The target is a flavin reductase like domain-containing protein from Flavobacteriaceae.

Target sequence: MCITQEQFKEGMQQLAAAVTIIATAHNGQRSGLTATAVCSVSDSPPTLLVCVNKNAFAHDQILAAKRFSVNVLSKRQVEVSNAFAGRYEDPSEKFKTGDWQDNAQGIPVLQGALVQWSCALTQVVEQGSHSVFFGQVEAVAMADDAPLLYGQKSYKTLSAL

Starting minibinder: MTKFELFQKASVKNFELILEIFEELGGDSGYNQIDEELFDEMYKIFDEKATDEQWEALKEAVE

All structures and binding outcomes here are computational predictions, and none comes from an experiment.

## Candidate 1

Do the binder replacements F39Y/D40N damage binding to the target?

Result: They do; predicted binding suffers greatly. In helix 3, Y39 still rests on target G86 and R87, but neutral N40 loses the salt bridge to R87. That lost charge may contribute, though neither replacement is tested alone.

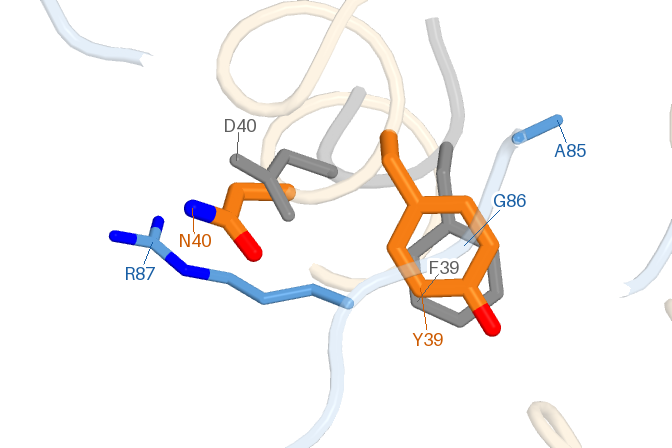
F39Y/D40N beside target A85, G86 and R87, with old side chains gray, new ones orange and target residues blue. These views use one predicted model apiece and draw its polar contacts as dashes; some don't hold up in repeat predictions, and the text doesn't count them.

## Candidate 2

Could you say whether the binder attaches better after I34Y/E36Y?

Result: No, it is predicted to attach far less well. The baseline's loop residue I34 nestles against target T34, Y150 and Y155, while its E36, in helix 3, forms salt bridges with target R87 and K94. The tyrosines add bulk and remove a charge, but no reliable pose emerges to show their contacts.

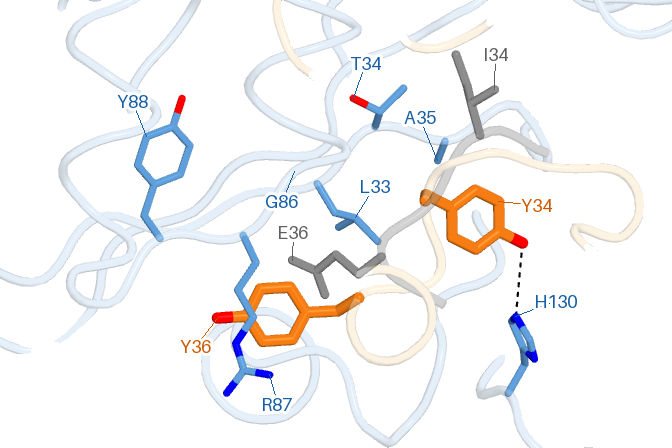
I34Y/E36Y with target T34, G86, R87 and H130.

## Candidate 3

Is binding preserved in the Q8V/G30Q variant?

Result: No, modelled binding is sharply reduced. In helix 1, V8 still touches target Y88 but cannot make glutamine's hydrogen bond to the backbone of target R87. Binder loop position 30 only grazes the target either way, so the missing bond seems the likelier cause.

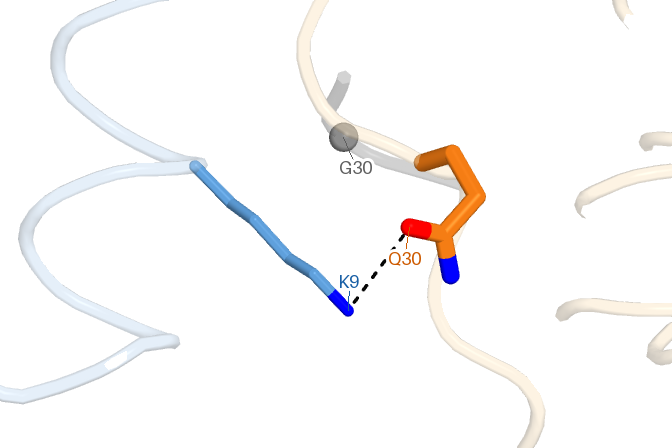
G30Q near target K9, with the old binder laid onto the new pose.

## Candidate 4

Does I34Y/F39R make this binder stickier?

Result: No, it is predicted to be much less sticky. Binder Y34 gains target T36 and A85 but loses Y155, and binder R39 leaves target R87 to bond with N82's backbone. Binder F4 and E16 also lose packing, suggesting that the new contacts come at the expense of the wider fit.

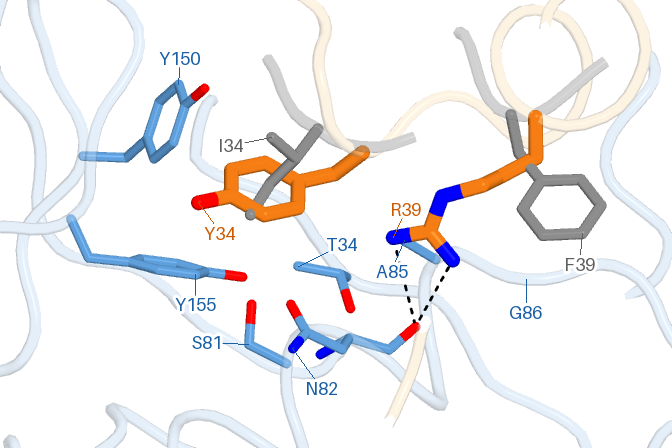
I34Y/F39R among target T34, N82, A85, Y150 and Y155.

## Candidate 5

What verdict would you give S11I/I34L?

Result: Unfavourable; computed binding goes down. In helix 1, I11 adds packing against target N82. Binder L34 gains a backbone hydrogen bond with target T34 but leaves Y150 and Y155. The loop may be seated less well, and either replacement could be responsible.

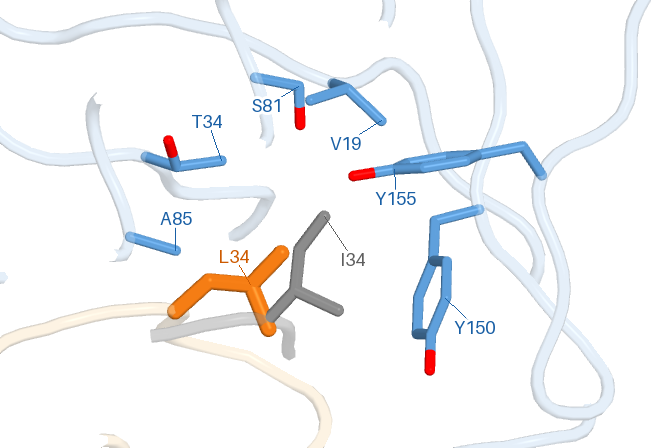
I34L among target V19, T34, Y150 and Y155.

## Candidate 6

Does V12Q/F39S render the binder less effective?

Result: Yes, far less effective in the prediction. The baseline's V12, in helix 1, lies against target A83, and its F39 covers target G86 and R87. Polar replacements plausibly weaken both patches, though the new pose is too uncertain to tell.

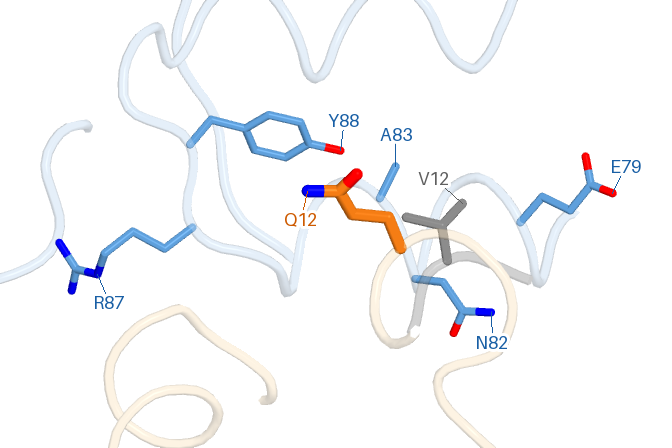
V12Q near target N82, A83 and Y88.

## Candidate 7

In your assessment, does F15L/E36V damage binding?

Result: It does; predicted binding suffers badly. Leucine removes the helix 2 ring that leans on target N82, and valine cannot form salt bridges with target R87 and K94. Either loss could matter, and there is no dependable pose to inspect.

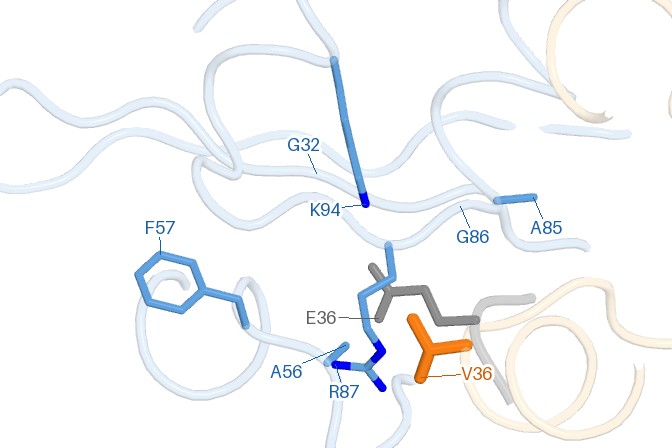
E36V with target A85, R87 and K94.

## Candidate 8

Would you say the binder attaches better after E23L/E36N?

Result: No, it is expected to attach much less well. The binder gives up two acids: E23 in helix 2, which pairs with target K153, and E36. The pose is unresolved, but a third setback involving a neutral residue at binder position 36 suggests that its charge matters.

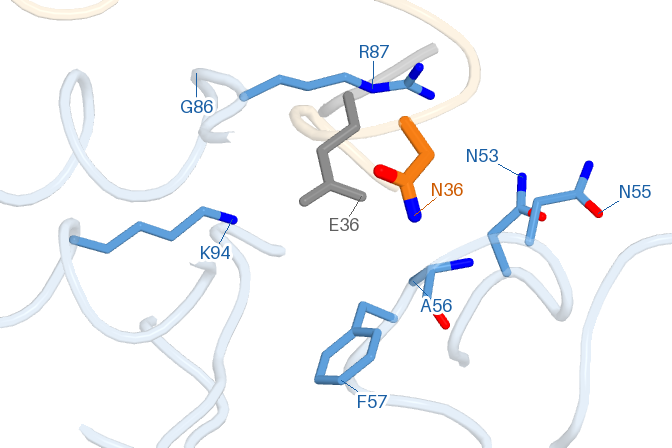
E36N with target A56, F57, R87 and K94.

## Candidate 9

Is binding preserved with F15Y/E16M?

Result: Yes, predicted binding is essentially preserved, and the baseline stays. In helix 2, Y15 keeps target N82 and adds A85. Neighbouring M16 loses a hydrogen bond to the backbone of target Y155 but extends its packing to Y150. Gains and losses may cancel.

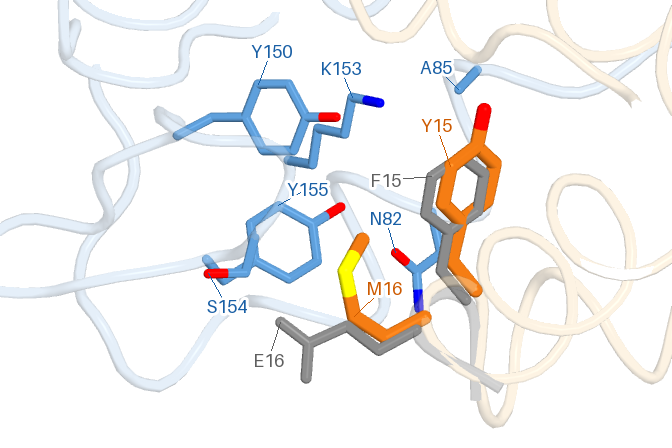
F15Y/E16M beside target N82, A85, Y150 and Y155.

## Candidate 10

Does F4L/K13R make the binder stickier?

Result: No, less sticky in the computation. Both replacements sit in helix 1. The smaller L4 loses phenylalanine's contact with target R87, and binder R13, although still positive, only brushes target E79 where lysine forms a salt bridge. Similar chemistry apparently does not ensure a similar fit.

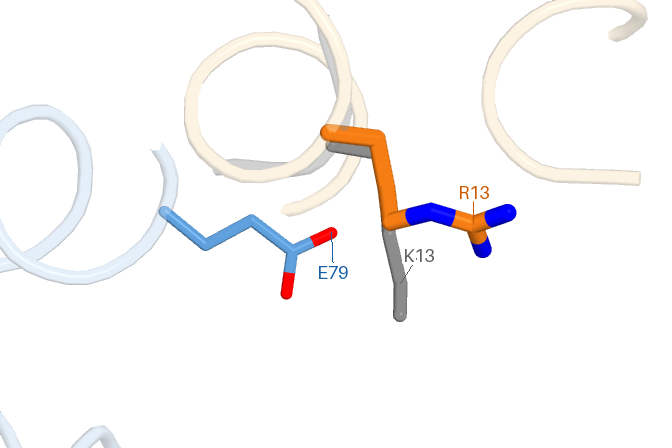
K13R beside target E79.

## Candidate 11

What is your verdict on D35M/E37Q?

Result: Unfavourable; predicted binding falls steeply. The baseline's loop residue D35 hardly reaches target A85, while its E37, in helix 3, hydrogen-bonds to target N53. Removing two acids may upset this polar region, but without a trustworthy pose the cause stays open.

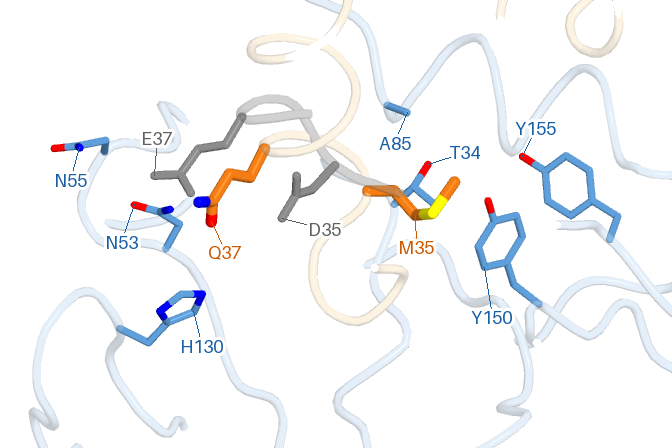
D35M/E37Q with target N53, N55 and A85.

## Candidate 12

Does E37S/F39D leave the binder less effective?

Result: Yes, it is predicted to be far less effective, with no clear placement on the target. Serine may be too short to reach target N53. Aspartate could in principle attract target R87, but it lacks phenylalanine's broad packing surface.

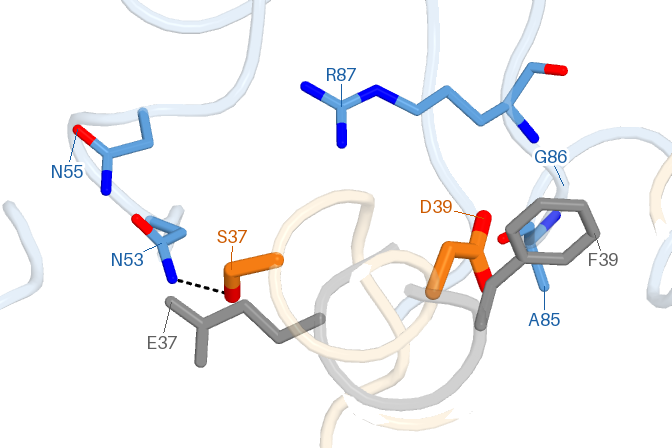
E37S/F39D with target N53, G86 and R87.

## Candidate 13

Do you judge that S11A/F15P damages binding?

Result: It does; modelled binding suffers severely. Both original residues contact target N82. Proline removes an aromatic ring and may distort helix 2, although no credible pose is available to confirm this.

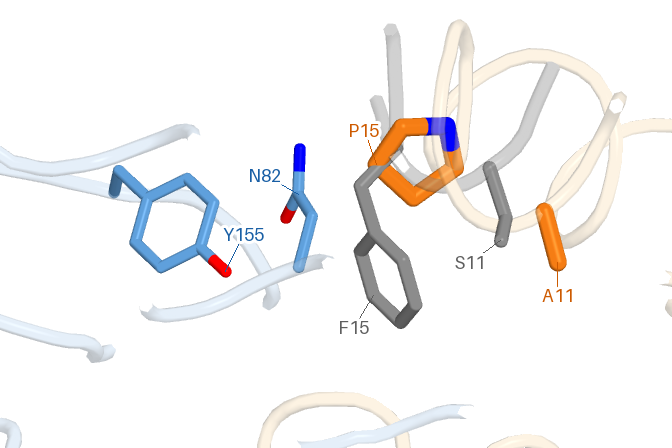
S11A/F15P with target N82 and Y155.

## Candidate 14

Could you say whether the binder attaches better after G30S/I34L?

Result: Yes, it is predicted to attach better, and this becomes the baseline. In the loop, S30 settles against target E10, which glycine only skims. Binder L34 retains target T34, Y150 and Y155, although binder E36 loses a backbone bond to target A85. Since I34L also appears in candidate 5, its partner replacement seems to decide the outcome.

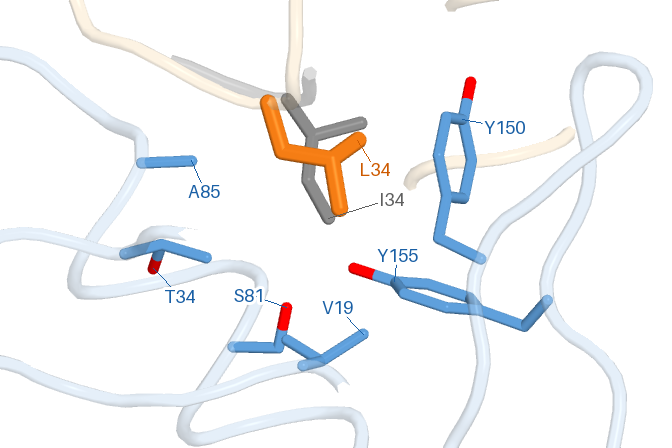
I34L among target V19, T34, Y150 and Y155.

## Candidate 15

Is binding preserved when L19D/D28T is added to this baseline?

Result: No, predicted binding is reduced. In helix 2, D19 gains a hydrogen bond to target Y150, and loop residue T28 meets target K9. However, helix 1 loses contacts with target E79, N82 and Y88, which may outweigh those gains.

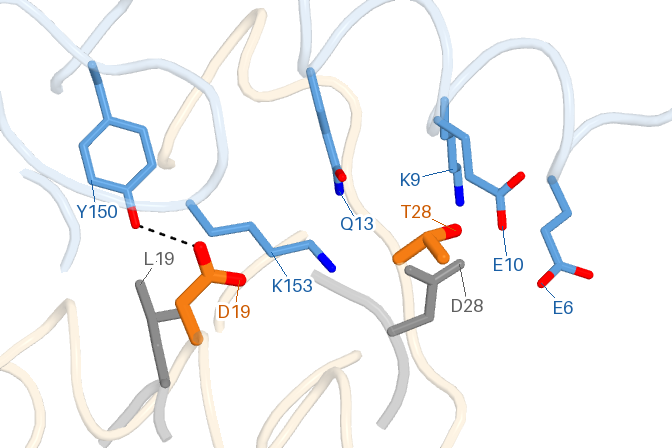
L19D/D28T near target K9, Q13, Y150 and K153.

## Candidate 16

Does F15Y/Q33P make the binder stickier?

Result: Yes, it is predicted to be stickier, and both replacements are kept. Binder Y15 again adds target A85 to N82. In the loop, Q33 scarcely meets target T36 and A37, whereas P33 rests on target Y150. Proline may steady the loop, which gains bonds to target K9, Q13 and N53, even as binder S11 and E23 lose theirs to target N82 and K153. Neither replacement can take sole credit.

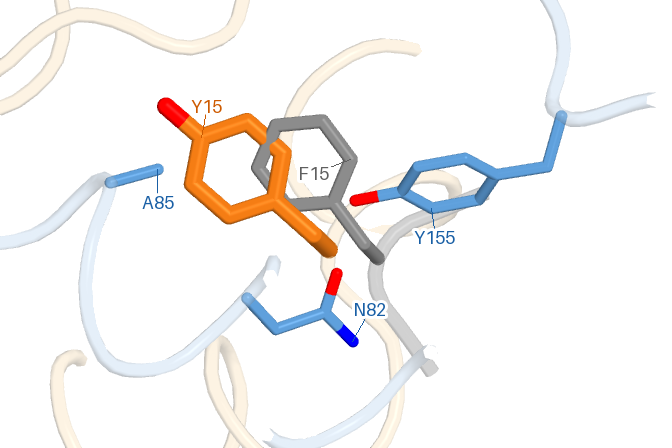
F15Y beside target N82, A85 and Y155.

## What the target wants

The best design carries F15Y/G30S/Q33P/I34L and is predicted to bind far better than the start, with a confidently modelled interface.

Final sequence: MTKFELFQKASVKNYELILEIFEELGGDSSYNPLDEELFDEMYKIFDEKATDEQWEALKEAVE

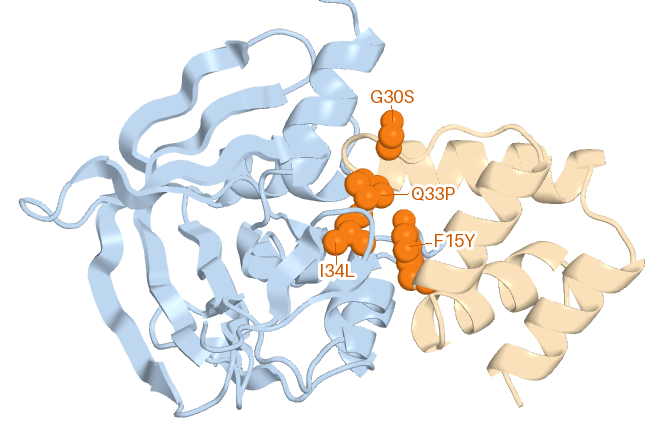
The final complex, with the target pale blue, the binder pale orange and side chains that differ from the start as orange spheres.

Because replacements come in pairs, preferences at single positions are inferences. The predictions favour a helix 3 that surrounds target R87 with acids at binder positions 36 and 40 and phenylalanine at 39. They also favour keeping binder D35 and E37 to hydrogen-bond with target N53.

In the loop, they favour leucine or isoleucine at 34 against target T34, Y150 and Y155, accompanied by binder S30 and P33. Binder Y31, never varied, covers target F8, K9 and M12. In the first two helices, they favour hydrogen-bonding Q8, nonpolar V12, K13 opposite target E79, and an aromatic ring at 15 against target N82.

The predictions discourage neutralising the helix 3 acids, putting tyrosine at binder position 34, or replacing the rings at 15 and 39 with nonaromatic side chains. A new contact is no guarantee of improvement, so each needs weighing against what the rest of the interface gives up.